# Sequential substitutions in an antibody Fv against a YHS domain-containing protein

The surface covered by the binder combines a positively charged helix, a nonpolar patch shared by that helix and nearby strands, and a loop with one acidic residue. It belongs to a YHS domain-containing protein from an Eisenbacteria bacterium, and the binder is an antibody Fv. All structures here are modelled, and the binding outcomes reflect only how good each interface is predicted to be, with no experiment behind them.

Target sequence: MEVTLRDPVYPGRVASYDSGLRLFLNQEAYFFSSKESKRRFLADPTRYSGPLTDPVTQKRFQPTPRSPRVDFRGRTYFFESDLTKRQFQTTPTTYYVRRET

Starting Fv, heavy and light chains: VH: DVQLQESGPSLVKPSQTLSLTCSVTGDSITSLDWSWIRKFPGNRLEYMGYVDILGFTSYNPSLKSRISITRDTSKNQYYLDLNSVTTEDTATYYCANDEGEYWGQGTLVTVSA VL: DIVLTQSPATLSVTPGNSVSLSCRASQSVGKSLHWYQQKSHESPRLLIKAASTLMSGIPSRFSGSGSGTDFTLSINSVETEDFGMYFCQQDYTSNDTFGGGTKLEIK

Predicted structure:
Amino acid sequence: MEVTLRDPVYPGRVASYDSGLRLFLNQEAYFFSSKESKRRFLADPTRYSGPLTDPVTQKRFQPTPRSPRVDFRGRTYFFESDLTKRQFQTTPTTYYVRRET
Amino acid sequence: DVQLQESGPSLVKPSQTLSLTCSVTGDSITSLDWSWIRKFPGNRLEYMGYVDILGFTSYNPSLKSRISITRDTSKNQYYLDLNSVTTEDTATYYCANDEGEYWGQGTLVTVSA
Amino acid sequence: DIVLTQSPATLSVTPGNSVSLSCRASQSVGKSLHWYQQKSHESPRLLIKAASTLMSGIPSRFSGSGSGTDFTLSINSVETEDFGMYFCQQDYTSNDTFGGGTKLEIK
């Protein structure tokens, strides 16, 4: 069964399954219709991401450009607060999203 | 204002790893996507892959098991490692931002016994 | 992978005449098709972005058109400095590809 995903930058477009046209934030995966769409997302990710789940508190929040963030093991994490960012950085293996292999 | 410069060896022996550095000035390496492109004898250009502003990489499938692109944001540099080279990897190697606005001068790497 | 086929392979032109260079993609790339000039011993130079957007500092005699699979680079009134190689490149997918190039020779 084919799952149809929509491009988060251009919601009227169907996203590609091209592995180079995807990225991960927190628990979310994003797929893009083109490299141009992915570039636009990356220039302003909190504009297009939608709500995210704080990896420490597990609460949903709307990220902003000022939201704290950290990269860990190939995934970018946004946080609702500096406190939860610091808690994550203290013991990242407690909170990180495990990749499927 | 953005300037790129490739550095590394000009001669590499077969089966070794080709390692190149791109030094970026005039902007933070985290502001753009960065790529490696090579030009073979005979004027054929080949895109090798890129690293994006979040550090995610994507590689040309023909190079998949041999290539690694990495960056060091504290040094404002990004790197190419190409393993197990053969004479067919002889080319001029360019670093560039992925949208092609800024290019290094290119560095010829010869793979020869 | 998306194959870009450029034609002609070589184009000889008298200065002052106009030329068009063709690039055809094996599948649609929308407008994600770019044109580069490369002269001997130089790095590629981006001329046209996104099929038709002229880059800053590029002479207005250069223009681009097309979308999908068929693209054209036009040079109005070719000058001797225009001699060199011209490449098209797509970046619609994550694996960019280049055309084989057109060599522009001044007749």
């Amino acid at each position: 069964m084919e799952v149809t995903l929509r491009d988060p930058v251009y919601p009227g477009r169907v996203a590609s399954y091209d592995s180079g046209l995807r990225l991960f934030l927190n628990q979310e995966a994003y797929f893009f219709s083109s490299k141009e769409s992915k570039r636009r997302f990356l220039a302003d990710p909190t504009r297009y991401s939608g709500p995210l789940t704080d990896p420490v508190t597990q609460k949903r929040f709307q990220p902003t450009p000022r939201s704290p963030r950290v990269d860990f093991r190939g995934r970018t994490y946004f946080f609702e607060s500096d406190l939860t960012k610091r808690q994550f950085q203290t013991t990242p293996t407690t909170y990180y999203v495990r990749r499927e292999t | 204002d953005v300037q790129l410069q490739e550095s590394g060896p000009s001669l590499v022996k077969p089966s070794q790893t080709l390692s190149l550095t791109c030094s970026v000035t005039g902007d933070s390496i985290t502001s753009l996507d960065w790529s490696w492109i090579r030009k073979f004898p005979g004027n054929r250009l080949e895109y090798m892959g890129y690293v994006d502003i979040l550090g995610f990489t994507s590689y040309n499938p023909s190079l998949k098991s041999r290539i690694s692109i990495t960056r060091d944001t504290s040094k404002n540099q990004y790197y190419l490692d190409l393993n197990s080279v053969t004479t067919e990897d002889t080319a001029t190697y360019y670093c560039a931002n992925d949208e092609g606005e800024y290019w290094g001068q290119g560095t010829l790497v010869t793979v020869s016994a | 992978d998306i194959v870009l086929t450029q034609s002609p392979a070589t184009l000889s032109v008298t200065p002052g005449n106009s030329v068009s260079l063709s690039c055809r993609a094996s599948q649609s790339v929308g407008k994600s098709l770019h044109w580069y000039q490369q002269k001997s011993h130089e790095s590629p130079r981006l001329l046209i972005k996104a099929a038709s957007t002229l880059m800053s500092g590029i002479p207005s005699r250069f223009s681009g058109s097309g979308s999908g699979t068929d693209f054209t680079l036009s040079i109005n009134s070719v000058e001797t400095e225009d001699f060199g190689m011209y490449f098209c490149q797509q970046d619609y997918t994550s694996n960019d590809t280049f055309g084989g190039g057109t060599k522009l020779e001044i007749k």

Binder residues carry the prefix H: or L: and are numbered sequentially along each chain. In the starting design, H:Asp98 forms salt bridges with target Lys35 and Arg39, L:Asp91 with Arg39, L:Asp96 with Lys35 and H:Asp52 with Lys38. H:Ile53 and H:Leu54 pack on target Leu42, while L:Ser94 hydrogen-bonds to target Asp18. Each variant is built on the running best, which it replaces only if it is predicted to bind better.

## 1. H:p.Glu99Asp + L:p.Tyr92His + L:p.Thr93Gln

These substitutions fall in CDR-H3 and CDR-L3. H:Glu99 packs on target Arg39. L:Tyr92 packs on target Ser34 and pairs backbone to backbone with Lys35, whereas L:Thr93 makes only slight contact with Asp18 and Lys35. The variant's affinity for the target is estimated to be far lower than that of the running best, which stays the starting design. The model settles on no reliable placement, so the contacts cannot say which substitution is responsible.

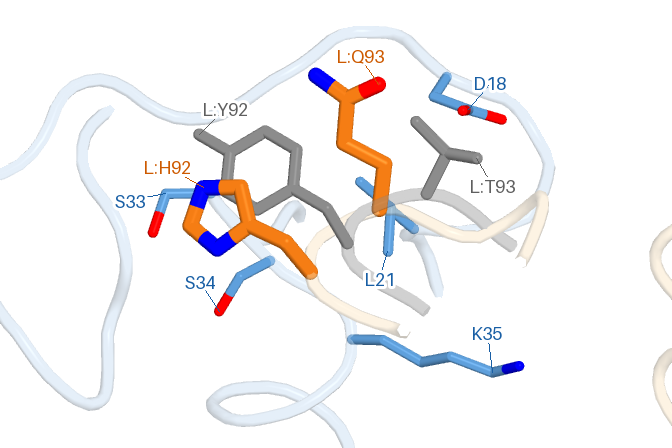
L:p.Tyr92His and L:p.Thr93Gln near target Asp18, Leu21 and Lys35, with old side chains in gray, new ones in orange and target residues in blue. The close-ups each come from a single predicted structure, whose polar contacts are dashed; the text counts only contacts that most of the models share.

## 2. H:p.Asp33Glu

H:Asp33, in CDR-H1, lies at the edge of the interface, grazing target Arg39 and Leu42. The H:p.Asp33Glu variant, set against the running best, is a roughly equivalent binder of the target by prediction, and is not carried forward. H:Glu33 gains a salt bridge with Arg39, probably because its longer side chain extends the same negative charge further. That contact alone brings no clear predicted benefit here.

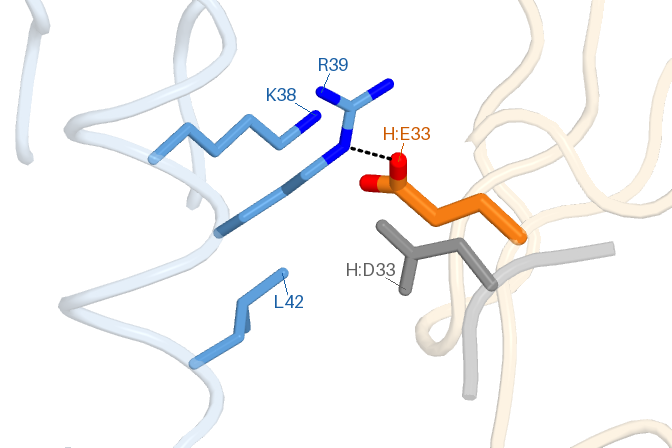
H:p.Asp33Glu beside target Lys38, Arg39 and Leu42.

## 3. H:p.Asp52Ser + H:p.Phe56Tyr + L:p.Asp91Tyr

H:Asp52, in CDR-H2, forms a salt bridge with target Lys38 and packs on Leu42. H:Phe56, in the same loop, lightly touches Ser19, Gly20, Arg22 and Lys38. L:Asp91, in CDR-L3, forms a salt bridge with Arg39. Together, these substitutions are predicted to produce much looser binding than the running best, which is retained. No dependable pose emerges. The loss of negative charge opposite Lys38 may contribute, but the three effects cannot be separated.

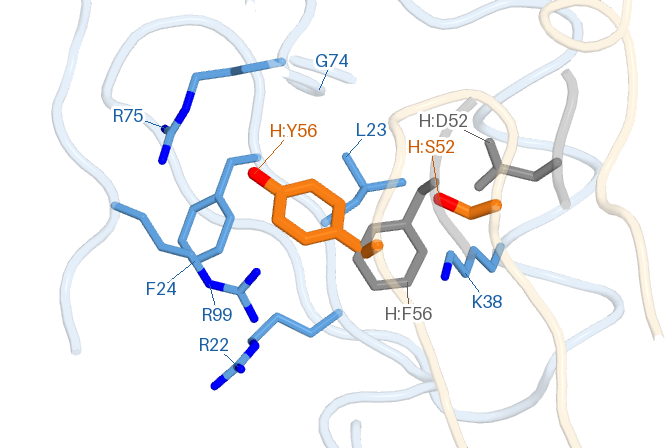
H:p.Asp52Ser and H:p.Phe56Tyr near target Lys38, Phe24 and Gly74.

## 4. H:p.Leu54Phe + H:p.Phe56Gln + L:p.Asp96Ala

In CDR-H2, H:Leu54 packs on target Leu42 and H:Phe56 makes its light contacts with Ser19, Gly20, Arg22 and Lys38. In CDR-L3, L:Asp96 forms a salt bridge with Lys35. The variant is predicted to show stronger binding than the running best, and becomes the new one. H:Phe54 now packs on target Leu23, Leu25, Leu42, Pro45, Arg69 and Thr76. H:Gln56 packs on Gly74 and hydrogen-bonds to Thr76 and the backbone of Phe24, while L:Ala96 has no steady contact. The larger nonpolar ring at H:54 and the polar group at H:56 plausibly outweigh the lost salt bridge, though their shares are unknown.

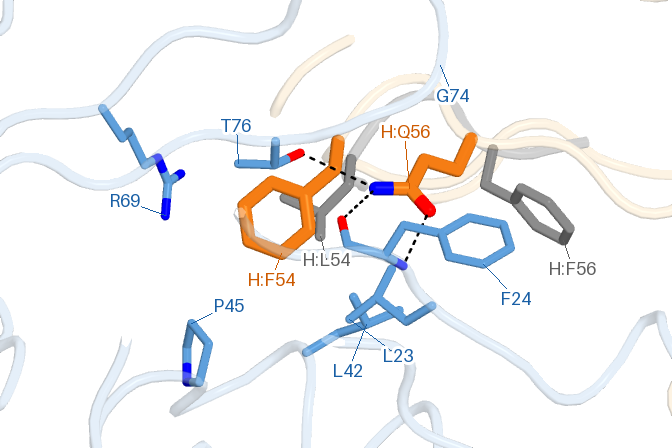
H:p.Leu54Phe and H:p.Phe56Gln among target Leu23, Phe24, Leu42, Pro45 and Thr76.

## 5. L:p.Tyr92His

L:Tyr92 packs on target Ser34 and shares a backbone-backbone hydrogen bond with Lys35. The L:p.Tyr92His variant's affinity for the target is estimated to be higher than that of the running best, so histidine is carried forward. L:His92 keeps the backbone bond but loses the packing on Ser34. The listed contacts therefore do not explain the predicted gain.

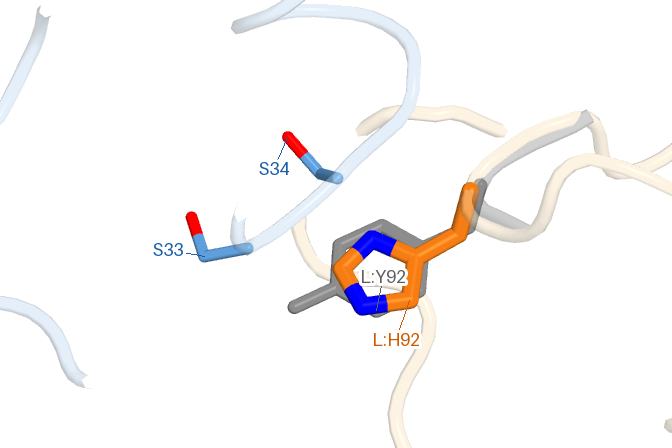
L:p.Tyr92His next to target Ser33 and Ser34.

## 6. H:p.Asp33Glu + H:p.Ile53Leu + H:p.Glu99Gln

H:Asp33 again only grazes target Arg39 and Leu42. H:Ile53, in CDR-H2, packs on Leu42, and H:Glu99 both packs on Arg39 and forms a salt bridge with it. The variant, set against the running best, is predicted to be a stronger binder of the target, and all three substitutions are kept. H:Glu33 forms a salt bridge with Arg39, H:Leu53 still packs on Leu42, and H:Gln99 retains packing alone. H:Asp52 also gains packing on Leu42. The charge of H:Glu33 may compensate for the one lost at H:99, but the set does not isolate any contribution.

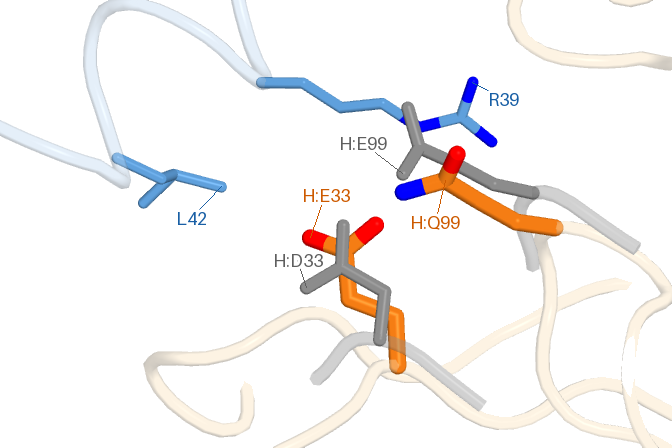
H:p.Asp33Glu and H:p.Glu99Gln around target Arg39 and Leu42.

## 7. H:p.Gln56Phe + L:p.His92Tyr

H:Gln56 packs on target Leu23, Phe24 and Gly74, with hydrogen bonds to Thr76 and the backbone of Phe24. L:His92 now packs on Ser34 and keeps its backbone bond to Lys35. The pair, when compared with the running best, is predicted to produce far looser binding, and neither is kept. H:Phe56 preserves the packing but loses both hydrogen bonds, as expected of a nonpolar side chain. L:Tyr92 shows the same contacts as histidine, so its share remains unclear.

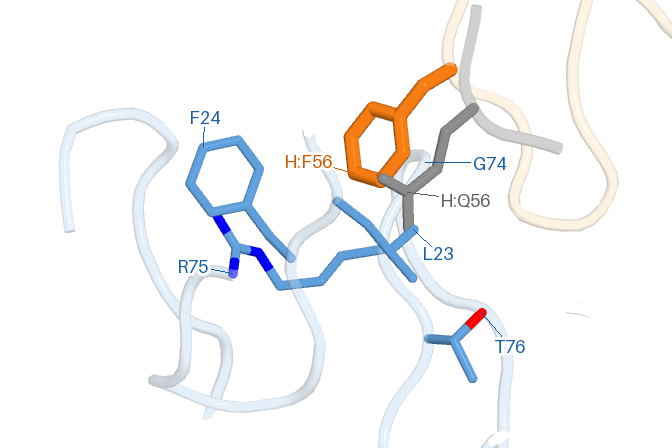
H:p.Gln56Phe near target Leu23, Phe24, Gly74 and Thr76.

## 8. H:p.Phe54Leu + H:p.Gln99Asp + L:p.Ser94Tyr

H:Phe54 packs on target Leu23, Leu25, Leu42, Pro45, Arg69 and Thr76, and H:Gln99 packs on Arg39. L:Ser94 hydrogen-bonds to Asp18 through both backbone and side chain, and packs on Gly20 and Leu21. The variant is expected to show much weaker binding than the running best, which is unchanged. H:Leu54 loses Leu25, Pro45 and Arg69, while L:Tyr94 keeps only its packing on Gly20. H:Gln56 also loses its bond to Thr76. H:Asp99 gains a salt bridge with Arg39, which evidently does not offset the rest in the prediction. Leucine's smaller size probably accounts for the reduced packing at H:54.

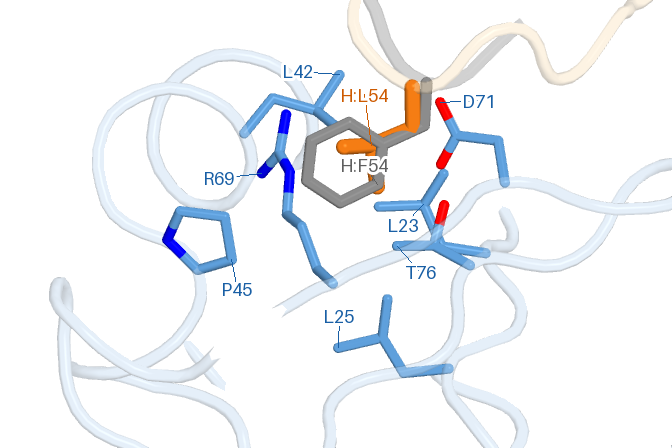
H:p.Phe54Leu among target Leu23, Leu25, Leu42, Pro45 and Arg69.

## 9. H:p.Asp98Gln + L:p.Asp91Ile

H:Asp98, in CDR-H3, forms salt bridges with target Lys35 and Arg39, and L:Asp91 forms another with Arg39. The variant's affinity for the target is estimated to be far lower than that of the running best, which stands. The modelled pose is unreliable, leaving no new contacts to interpret. Removing negative charge that faces a basic surface is a likely factor, but the pair does not show which position matters more.

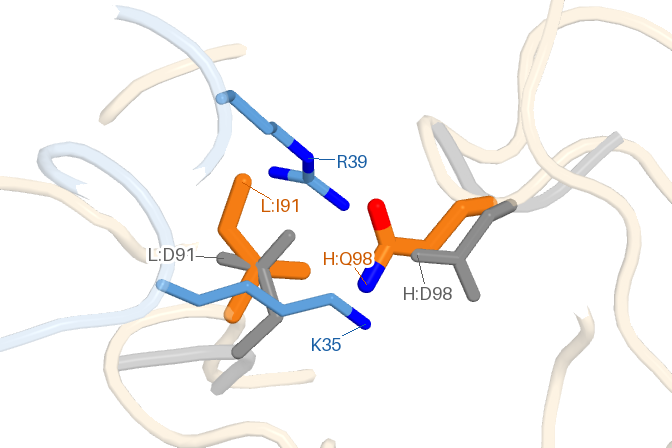
H:p.Asp98Gln and L:p.Asp91Ile at target Lys35 and Arg39, with the variant laid onto the earlier design's pose.

## 10. H:p.Leu53Thr + H:p.Phe54Tyr

H:Leu53 packs on target Leu42, and H:Phe54 covers the wider patch from Leu23 to Thr76. The variant, set against the running best, is predicted to be a much weaker binder of the target and is set aside. H:Thr53 hardly reaches Leu42. H:Tyr54 retains Leu25, Leu42 and Thr76 only, and H:Gln56 loses its packing on Leu23 and Gly74 and its bond to Thr76. Added polarity against a nonpolar patch may contribute, but the pair leaves the two positions entangled.

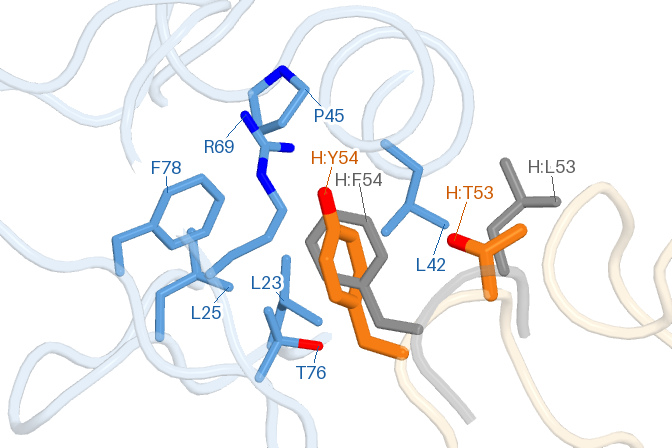
H:p.Leu53Thr and H:p.Phe54Tyr over target Leu25, Leu42, Pro45 and Phe78.

## 11. L:p.His92Asn

L:His92 packs on target Ser34 and pairs with Lys35 through its backbone. L:p.His92Asn in the binder, when compared with the running best, is predicted to produce far looser binding, so histidine stays. L:Asn92 retains the backbone bond but not the packing. Asparagine lacks histidine's aromatic ring, yet losing this one contact hardly explains so large a predicted drop.

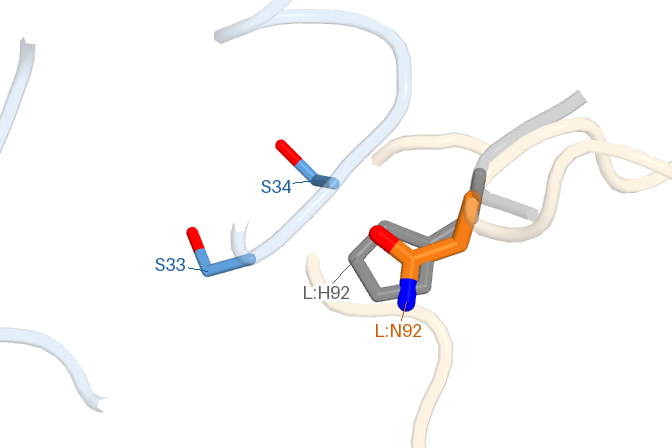
L:p.His92Asn beside target Ser33 and Ser34.

## 12. H:p.Phe54Tyr

This substitution places tyrosine at H:54 with H:Leu53 intact. H:Phe54 packs on target Leu23, Leu25, Leu42, Pro45, Arg69 and Thr76. The H:p.Phe54Tyr variant is predicted to show far weaker binding than the running best, which keeps phenylalanine. H:Tyr54 loses Leu23, Pro45 and Arg69, and H:Gln56 again loses Leu23, Gly74 and the bond to Thr76. Tyrosine's hydroxyl probably suits this largely nonpolar patch poorly.

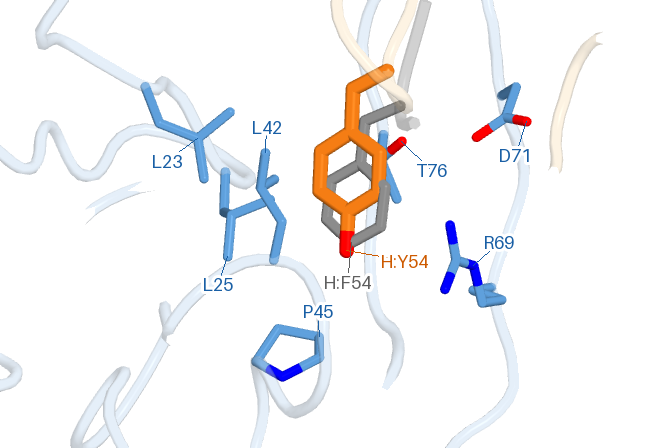
H:p.Phe54Tyr among target Leu23, Leu25, Leu42, Pro45 and Thr76.

## 13. L:p.Asp91Ser + L:p.Thr93Pro

L:Asp91 forms a salt bridge with target Arg39, and L:Thr93 lightly touches Asp18 and Lys35. The variant's affinity for the target is estimated to be higher than that of the running best, and both substitutions are carried forward. L:Ser91 has no steady contact, but L:Pro93 packs on Gly20 and Leu21 and its backbone hydrogen-bonds to Lys35. H:Tyr50 gains packing on Gly20 and a bond to its backbone, and H:Ser58 gains a bond to Ser19. In exchange, H:Phe54 loses Leu23, H:Asp98 its bridge to Arg39 and L:His92 its backbone bond. The new loop contacts plausibly outweigh these losses, though the two substitutions are not separated.

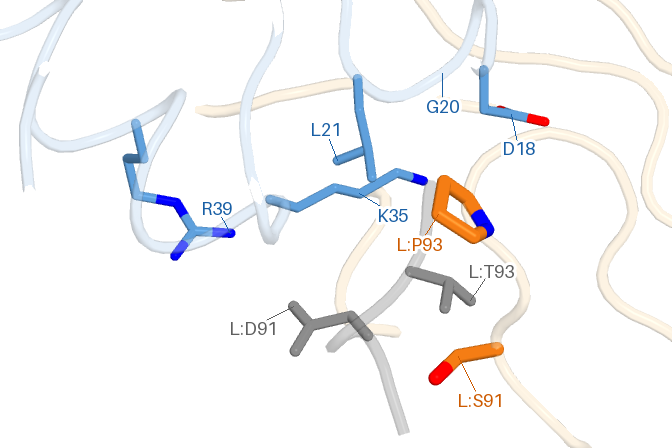
L:p.Asp91Ser and L:p.Thr93Pro near target Gly20, Leu21, Lys35 and Arg39.

## 14. H:p.Leu53Ile + H:p.Phe54Leu + L:p.Pro93Leu

H:Leu53 packs on target Leu42; H:Phe54 packs on Leu25, Leu42, Pro45, Arg69, Thr76 and Phe78; L:Pro93 contacts Gly20, Leu21 and Lys35. The variant, set against the running best, is predicted to be a far weaker binder of the target, and nothing is carried forward. H:Ile53 keeps Leu42, but H:Leu54 keeps that contact alone, consistent with its smaller size. L:Leu93 packs only on Asp18, and H:Tyr50 loses its contacts with Gly20. Restored bonds from H:Asp98 to Arg39 and L:His92 to Lys35 do not rescue the prediction.

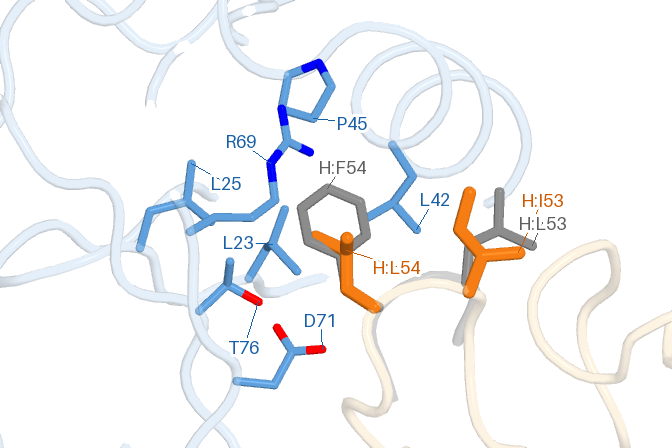
H:p.Leu53Ile and H:p.Phe54Leu near target Leu25, Leu42, Pro45 and Thr76.

## 15. H:p.Tyr50Thr + H:p.Gln99Tyr

H:Tyr50, in CDR-H2, hydrogen-bonds to target Lys38 and the backbone of Gly20, and packs on Gly20 and Lys35. H:Gln99 now only brushes Arg39. Together, these substitutions are predicted to produce much looser binding than the running best, which is retained. H:Thr50 makes no steady contact, probably because it is too small to replace tyrosine. H:Tyr99 packs on and hydrogen-bonds to Arg39, and H:Asp98 regains its bridge there, but the prediction remains unfavourable.

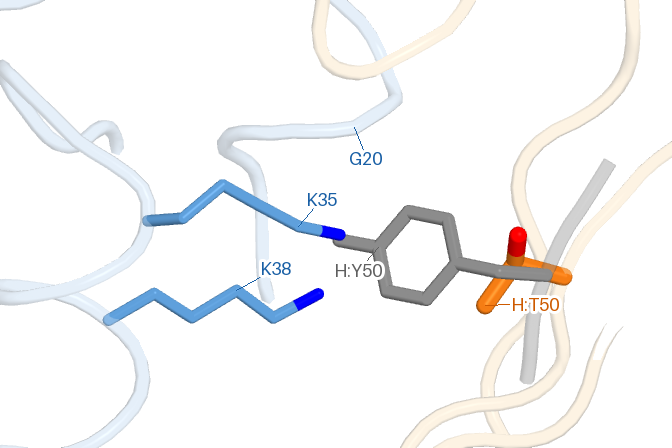
H:p.Tyr50Thr beside target Gly20, Lys35 and Lys38.

## Overall best design

The overall best is the variant from section 13, predicted to bind far better than the starting design.

Final Fv, heavy and light chains: VH: DVQLQESGPSLVKPSQTLSLTCSVTGDSITSLEWSWIRKFPGNRLEYMGYVDLFGQTSYNPSLKSRISITRDTSKNQYYLDLNSVTTEDTATYYCANDQGEYWGQGTLVTVSA VL: DIVLTQSPATLSVTPGNSVSLSCRASQSVGKSLHWYQQKSHESPRLLIKAASTLMSGIPSRFSGSGSGTDFTLSINSVETEDFGMYFCQQSHPSNATFGGGTKLEIK

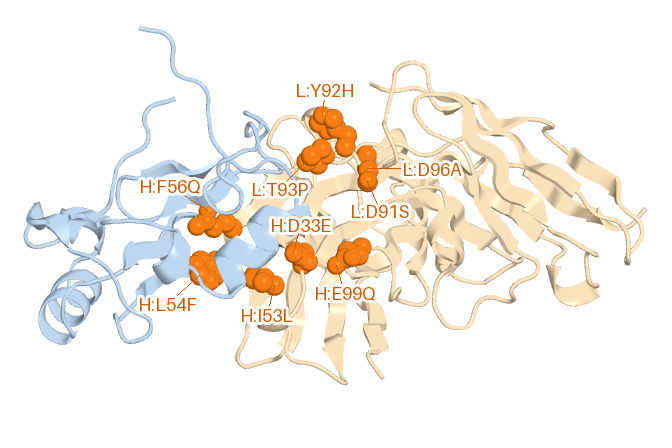
The whole final complex, with the target in pale blue, the binder in pale orange and side chains that differ from the start shown as orange spheres.

## What this target wants from a binder

The predictions favor a large, purely nonpolar ring at H:54, over target Leu25, Leu42, Pro45 and Phe78. Tyrosine is unfavourable there even alone; leucine fares poorly too, though only in combinations. Beside it, H:56 appears to suit glutamine, which can both pack and hydrogen-bond near Phe24 and Thr76, whereas phenylalanine gives up those bonds. H:53 seems to call for a nonpolar side chain against Leu42, but no variant isolates its importance.

Against the basic helix, the best design keeps acidic residues at H:33, H:52 and H:98, facing Arg39, Lys38 and Lys35. Neutral replacements at H:52 and H:98 appear only in unfavourable combinations, so caution is warranted there. More charge is not always better: the predictions tolerate losing the acids at H:99, L:91 and L:96 when certain other substitutions accompany the loss. H:50 seems to need a large side chain that can also hydrogen-bond, as tyrosine does.

Along the loop from Asp18 to Leu21, the predictions favor the small, polar L:Ser94 and a compact L:Pro93, with the bulkier replacements tried at either position best avoided. At L:92, histidine is preferred to both tyrosine and asparagine in single substitutions, for reasons the contacts leave open.